Target, a bacterial muconolactone isomerase domain-containing protein: MLFYLQMRWNFEGRLSQDQLWDLEAKETEHAQETIDNGIVKGIWKVAGQRRVICVCDLPSAEELDRALMGRLPMHEYLEFEAIWPLRDYQGFAEDVKKHYRFEDENA

Starting binder, a nanobody: EVQLVESGGGLVQPGRSLTLSCAASGFTIRGYIMGWYRQAPGKQRELVAAIFFSSTNYADSVKGRFTISRDNAKNSIYLQMNSLRPEDTALYYCAAQGLFSLFAYWGQGTQVTVSS

Folding the sequences together gives this model.
Amino acid sequence: MLFYLQMRWNFEGRLSQDQLWDLEAKETEHAQETIDNGIVKGIWKVAGQRRVICVCDLPSAEELDRALMGRLPMHEYLEFEAIWPLRDYQGFAEDVKKHYRFEDENA
Amino acid sequence: EVQLVESGGGLVQPGRSLTLSCAASGFTIRGYIMGWYRQAPGKQRELVAAIFFSSTNYADSVKGRFTISRDNAKNSIYLQMNSLRPEDTALYYCAAQGLFSLFAYWGQGTQVTVSS
């Protein structure tokens, strides 16, 4: 299932801005090209803010919790501001046509 | 000193199996999206399989034949390749990508050749 994730770097009072950039630069030290891994559907740096958003495909809320509460790179500086489960819009539109009344639940 | 070292490639006949291994050093793989990618001559590098915690994803061309696995204690990932085809011939790379990163660490690659 898809999740929208919004995070910011929480470094105030702990690191200088340049120290934060040094840590980010170290994460990319041997990096080459962006990889489509099929788990991350998209990732964006929020322009002018110390925030990143992504859409990722994980099997459940349990697996999401394990992933986000676990040891991610730079985890001590990450703050998750939004964790939103996403639904296919076409499926939503079909349920709207039914006014969210599902006759098969009574059959 | 981040390193990814692939092994287990070789020459095999069609229909046979191989297991690739990737050992990581200089970081802990648990928090990374780990993956196998391949590049055939004259083609672009493509995803084969990826794993993040218990989440997996496979290219359609290998689904049902290949299995990715992770051993956090050995800081390694594996690719079990069954029912190999000539089209699977490629240089296979291990890669590690952070969840919020546009960049990845890459191994040197291990050659898999499927031929009669």

The site on the target includes a loop around Thr34 to Val40, helical residues such as Glu27, Glu63 and Ala67, hydrophobic strand residues such as Met7 and Phe80, and a loop from Gly70 to Pro73. All structures and binding effects here come from building and evaluating computer models, not from measurement.

Each variant is made from the parent, the best design up to that point. Residues are numbered sequentially along each chain, not by an antibody scheme.

## Variant 1

Histidine in place of the binder's Ile33, together with valine in place of Phe100, would impair recognition of the target. True?

Result: True, predicted recognition is greatly impaired. In the parent, Ile33 in CDR1 rests against target Asn37, and Phe100 in CDR3 sits among target Leu5, Met7, Val52, Cys54 and Phe80. The variant cannot be placed reliably on the target. Lost hydrophobic packing is a plausible cause, but neither edit can be blamed alone.

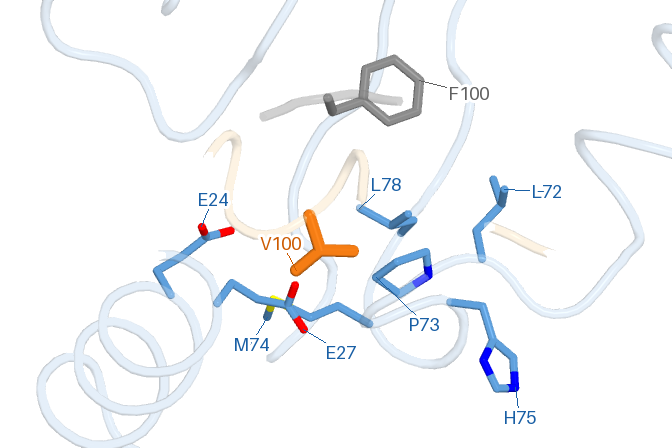
Valine (orange) in place of Phe100 (gray), laid onto the parent's pose, with target residues including Leu72, Met74 and Leu78 in blue. These views use one predicted model apiece and draw its polar contacts as dashes; the text counts only contacts that most of the models share.

## Variant 2

Should you expect methionine in place of Phe52, in CDR2, to leave binding intact or change it?

Result: Expect a change for the worse. The parent's ring lies against target Ala67 and Leu72, whereas methionine yields no dependable model of the complex. A flexible chain may support this patch less well than a rigid ring.

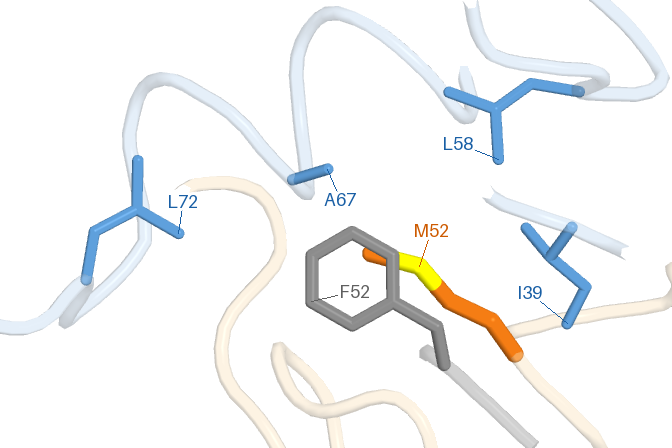
Methionine in place of Phe52, near target Ile39, Leu58, Ala67 and Leu72.

## Variant 3

Would the variant with tyrosine in place of Gly31, in CDR1, bind the target better or worse than the parent?

Result: Far better, by prediction. Glycine only grazes target Arg71, Leu72 and Pro73, while tyrosine lies against Gly70, Arg71 and Leu72. Binder Leu99 also gains contact with target Leu72. Covering this loop with a ring seems to outweigh the losses, which include binder Tyr32's hydrogen bond to target Glu27. This variant becomes the parent.

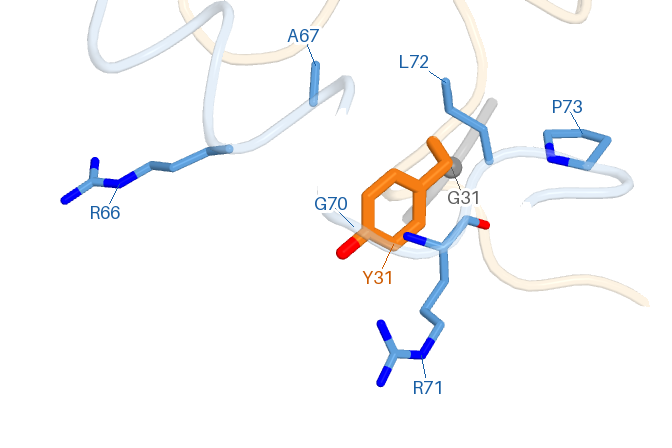
Tyrosine in place of Gly31, beside target Gly70, Arg71, Leu72 and Pro73.

## Variant 4

Is the variant with leucine in place of Tyr105, in CDR3, predicted to bind more strongly?

Result: No, it is predicted to bind more weakly. Tyrosine donates a hydrogen bond to the backbone of target Glu27 and leans on His30. Leucine, shorter and without a hydroxyl, makes no lasting contact with the target, which probably explains the decline.

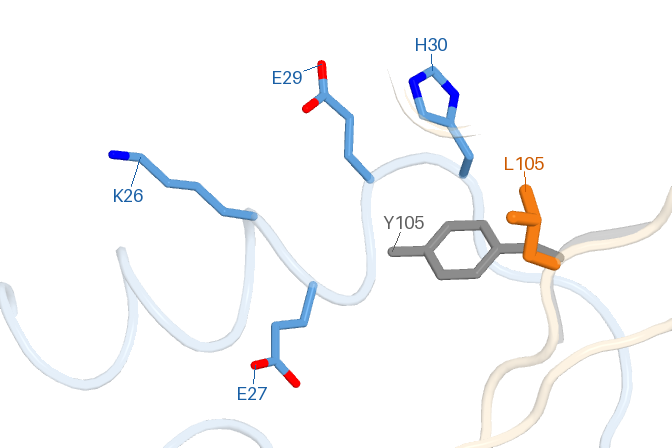
Leucine in place of Tyr105, near target Glu27 and His30.

## Variant 5

Glycine in place of Phe103, in CDR3, would impair recognition of the target. True?

Result: Not true; predicted recognition improves. The ring's packing against target Thr28, Ala31 and Gln32 largely disappears, and binder Leu102 loses target Ile43. However, binder Phe100 gains target Val52 and Leu78. Less bulk or a freer backbone may let CDR3 seat Phe100 better. Gly103 is carried forward with Tyr31.

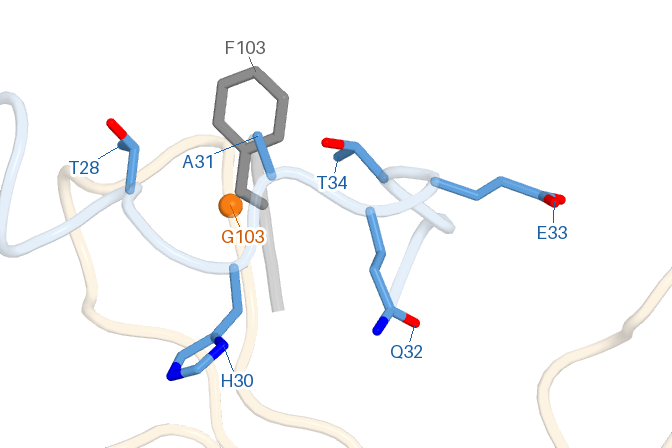
Glycine in place of Phe103, near target Thr28, Ala31, Gln32 and Thr34.

## Variant 6

Should you expect isoleucine in place of Leu99, in CDR3, to preserve binding or alter it?

Result: Expect it to alter binding, much for the worse. Both isomers touch target Leu72, while binder Phe100 trades target Val52 for Leu5. These small differences hardly explain so large a drop. Isoleucine branches next to the backbone, which might strain the loop.

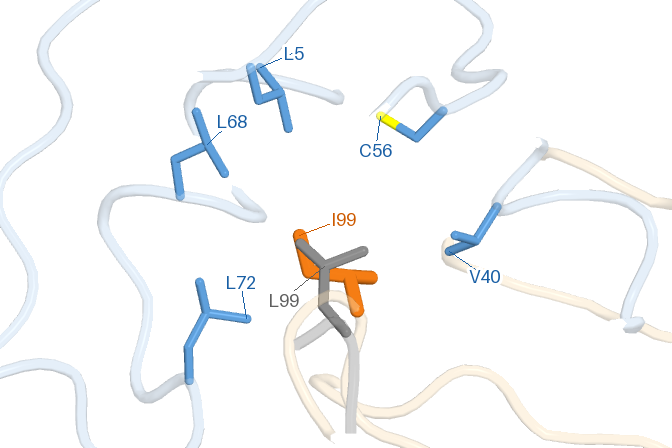
Isoleucine in place of Leu99, among target Leu5, Val40, Leu68 and Leu72.

## Variant 7

Would the variant with glycine in place of Tyr31 bind better or worse than the parent?

Result: Far worse in the model. Tyrosine covers target Gly70 to Leu72 and, in this parent, forms a hydrogen bond with the backbone of Arg71. Glycine only skims that loop, and binder Phe100 loses target Leu78. The CDR1 ring appears to remain valuable alongside Gly103.

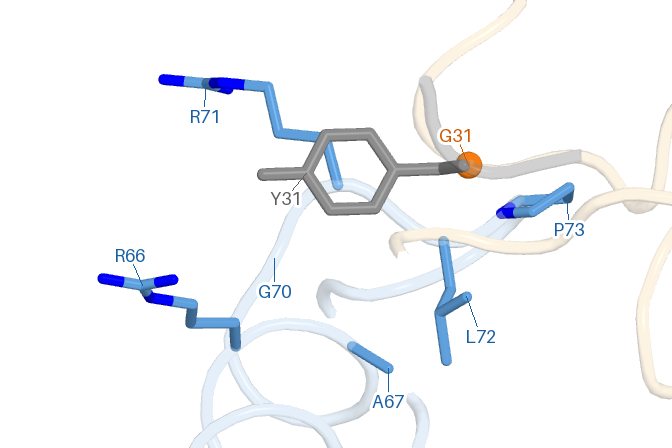
Glycine in place of Tyr31, beside target Gly70, Arg71 and Leu72.

## Variant 8

Is lysine in place of Phe53, in CDR2, predicted to strengthen binding?

Result: No, predicted binding is much weaker. Phenylalanine rests on target Arg66 and Ala67, and with lysine no convincing bound arrangement emerges. The edit removes a flat packing surface and could bring a positive charge near the arginine, and either might be costly.

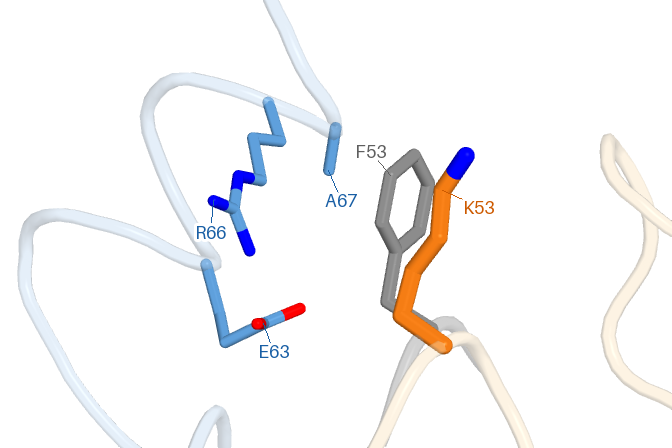
Lysine in place of Phe53, near target Glu63, Arg66 and Ala67.

## Variant 9

Tyrosine in place of the binder's Leu99 would impair recognition of the target. True?

Result: True, and the predicted loss is large. Leucine contacts target Leu72 in mostly hydrophobic surroundings. The variant's position on the target is uncertain, so its contacts cannot be read, but a bulky ring with a polar tip may fit this space poorly.

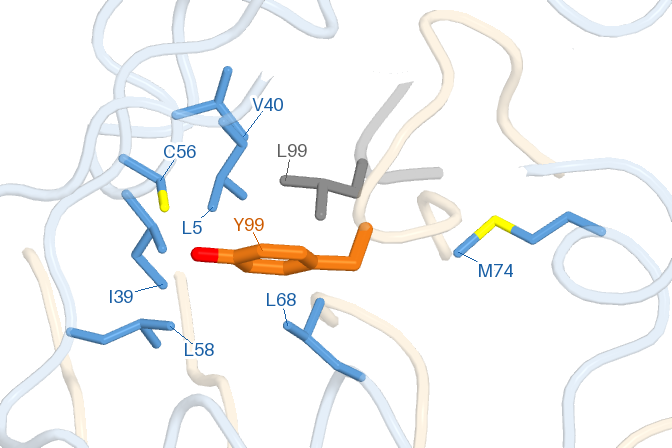
Tyrosine in place of Leu99, among target Leu5, Val40, Cys56 and Leu68.

## Variant 10

Should you expect arginine in place of Ser55, in CDR2, to leave binding intact or change it?

Result: Expect a large change for the worse. Serine touches target Ile39 and hydrogen-bonds to the backbone of Asp57. Arginine forms a salt bridge with Asp57 instead, but binder Tyr31 loses target Arg71 and Leu72, and binder Phe100 loses Val52. Accommodating the long side chain seems to cost more than the charge pair and other new contacts repay.

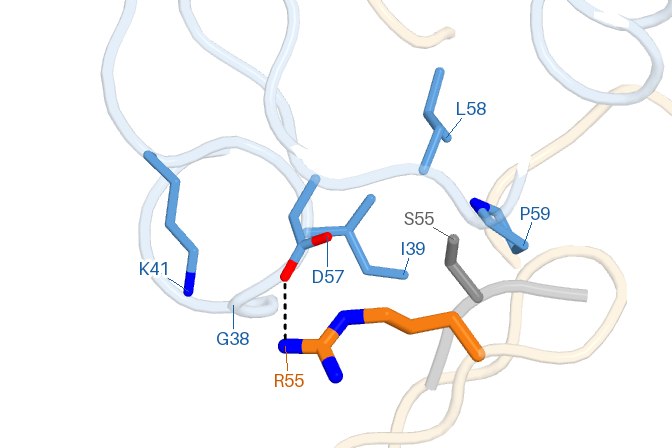
Arginine in place of Ser55, near target Ile39 and Asp57.

## Variant 11

Would the variant with methionine in place of the binder's Tyr31 bind the target better or worse than the parent?

Result: Much worse, as computed. Methionine reaches target Ala67 and Gly70 but lacks tyrosine's hold on Arg71 and Leu72, including the backbone hydrogen bond. Binder Tyr32 also loses target Pro73. Hydrophobic bulk alone apparently cannot stand in for tyrosine.

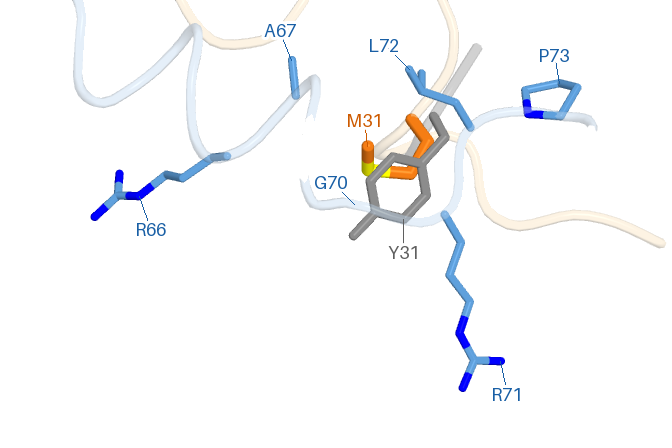
Methionine in place of Tyr31, near target Ala67, Gly70, Arg71 and Leu72.

## Variant 12

With Tyr31 and Gly103 now in the parent, is methionine in place of Phe52 predicted to strengthen binding?

Result: No, modelled binding is far weaker. Methionine keeps the ring's contacts with target Ile39 and Leu58 but misses Ala67. Despite some gains nearby, binder Ser55 loses its hydrogen bond to target Asp57, and binder Tyr31 loses Leu72. The ring may help hold its neighbours in position.

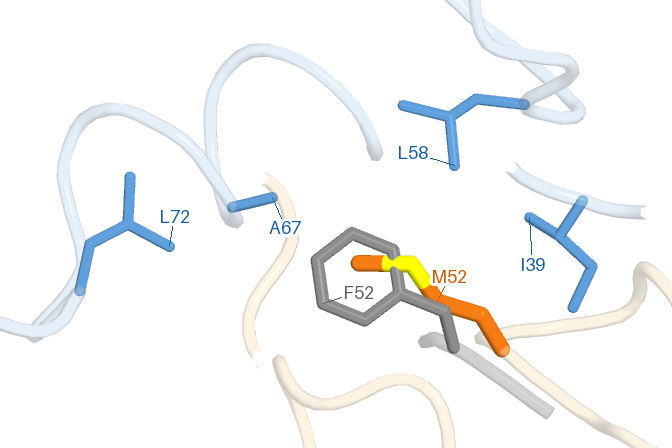
Methionine in place of Phe52, among target Ile39, Leu58 and Ala67.

## Variant 13

Proline in place of Ala104, in CDR3, would impair recognition of the target. True?

Result: True, predicted recognition falls sharply. Alanine only brushes target His30, and proline only brushes Glu33, so direct contacts explain little. Binder Phe100 loses target Leu78, suggesting that proline's constrained backbone may reshape the loop.

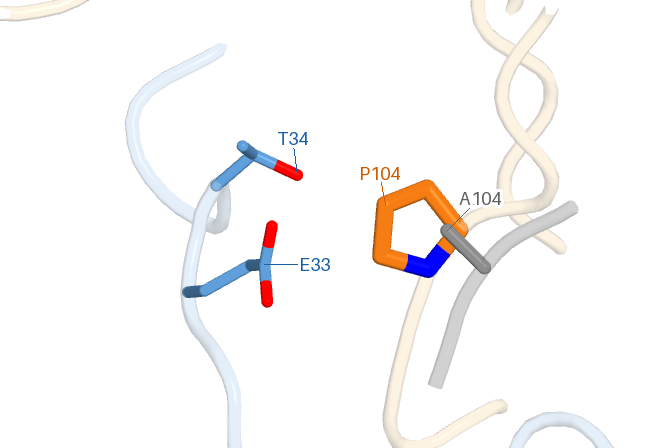
Proline in place of Ala104, near target Glu33 and Thr34.

## Variant 14

Should you expect phenylalanine in place of the binder's Ala104 to preserve binding or change it?

Result: Expect it to change for the worse. Where alanine grazes target His30, the ring makes only glancing contact with His30, Ala31 and Ile35. Binder Phe100 gains target Leu5 and binder Ser101 gains target Glu27, so the contacts do not account for the decline.

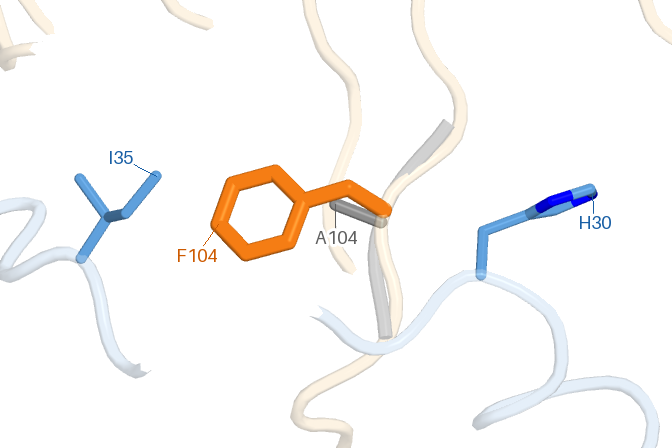
Phenylalanine in place of Ala104, near target His30 and Ile35.

## Variant 15

Would the variant with leucine in place of Ile29, in CDR1, and glycine in place of Ser54, in CDR2, bind the target better or worse than the parent?

Result: Better than the parent, by prediction. Neither residue at position 29 has a persistent target contact. Glycine gives up serine's side-chain hydrogen bond to target Glu63 but keeps the one from its backbone. The contacts do not explain the gain, and neither edit can be credited alone. Both are carried forward.

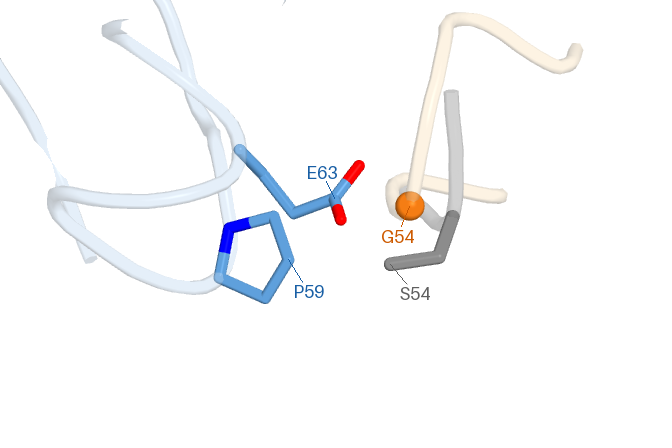
Glycine in place of Ser54, near target Pro59 and Glu63.

## Variant 16

Is the variant with asparagine in place of Phe53 predicted to bind more strongly?

Result: No, it is predicted to bind far more weakly. The ring's packing against target Arg66 and Ala67 gives way to contact with Pro59 and a hydrogen bond to Glu63. The binder shifts, taking its Tyr31 off target Gly70 to Leu72. Binder Arg30 gains a salt bridge to target Glu63 but approaches the like-charged Arg66. The new polar contacts seem a poor exchange for the aromatic packing.

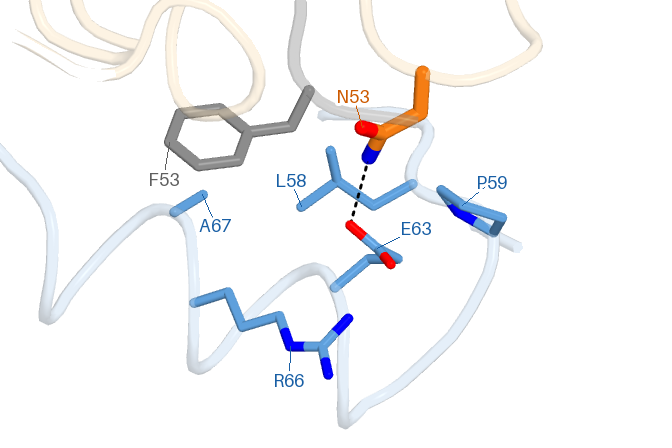
Asparagine in place of Phe53, near target Pro59, Glu63, Arg66 and Ala67.

## Variant 17

Leucine in place of the binder's Phe100 would impair recognition of the target. True?

Result: True, modelled recognition is severely impaired. Leucine retains target Met7, Cys54 and Leu78 and adds Ile43, but no longer reaches Val52 or Phe80. This hydrophobic pocket seems to need the reach and flat face of the larger side chain.

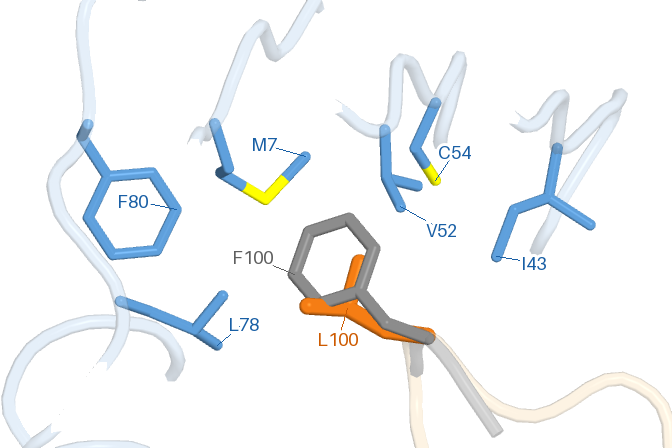
Leucine in place of Phe100, among target Met7, Ile43, Val52, Cys54, Leu78 and Phe80.

## Variant 18

Should you expect glutamate in place of the binder's Leu99 to leave binding intact or change it?

Result: Expect much worse binding. In this parent, leucine sits loosely among target Leu5, Val40, Ile43, Leu68 and Leu72. Glutamate makes similarly faint contacts and finds no charged partner, so shedding its water is probably costly. Binder Tyr32 also loses target Pro73, and binder Phe100 loses Val52.

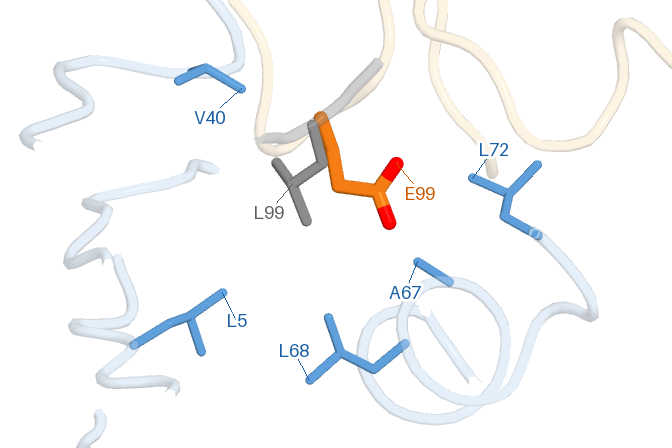
Glutamate in place of Leu99, among target Leu5, Val40, Ala67, Leu68 and Leu72.

## Variant 19

Would the variant with glycine in place of Tyr31 bind better or worse than the parent, which now carries Leu29 and Gly54?

Result: Worse, by prediction. Packing against target Gly70, Arg71 and Leu72 again dwindles to a light touch on that loop. Binder Phe52 picks up target Leu72, which may soften the loss, but the parent is kept.

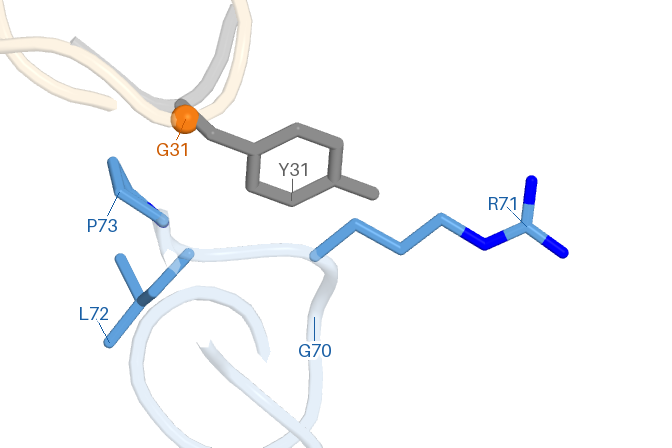
Glycine in place of Tyr31, beside target Gly70 to Pro73.

## The best design and what the target wants

The best design overall is variant 15: EVQLVESGGGLVQPGRSLTLSCAASGFTLRYYIMGWYRQAPGKQRELVAAIFFGSTNYADSVKGRFTISRDNAKNSIYLQMNSLRPEDTALYYCAAQGLFSLGAYWGQGTQVTVSS

It carries leucine in place of Ile29, tyrosine in place of Gly31, and glycine in place of both Ser54 and Phe103. It is predicted to bind far better than the starting nanobody, and its interface is modelled with confidence.

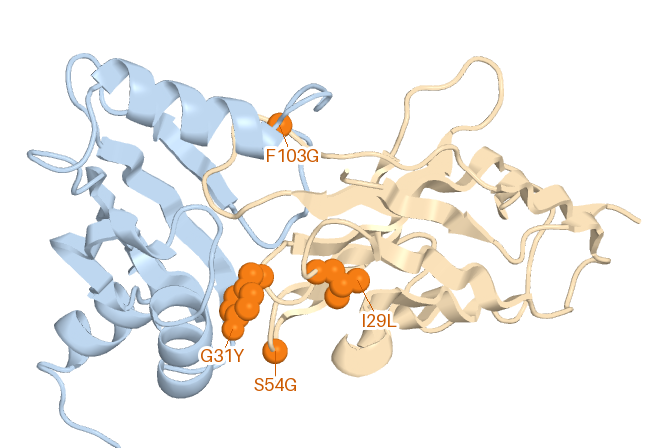
The final complex, with the target pale blue, the binder pale orange and the side chains that differ from the start as orange spheres.

The predictions favor aromatic side chains at the binder's main packing positions: Tyr31 on the target's Gly70 to Leu72 loop, Phe52 against Ile39, Leu58 and Ala67, Phe53 against Arg66 and Ala67, and Phe100 in the pocket lined by Met7, Val52, Cys54, Leu78 and Phe80. They also prefer tyrosine to leucine at binder position 105, beside target Glu27, and leucine to isoleucine, tyrosine or glutamate at 99.

Around these positions they favor small binder residues: Ser55 bonded to the backbone of target Asp57, Gly103 and Ala104 in CDR3, and Gly54, tested only together with Leu29. Binder Ile33, Asn57 and Gln97 engage target Asn37, though no variant isolates their contributions. The predictions argue against replacing the main rings with flexible or polar side chains, introducing charge at 53, 55 or 99, and putting proline or bulk at 104. A new salt bridge or hydrogen bond is not expected to help if it displaces the aromatic packing.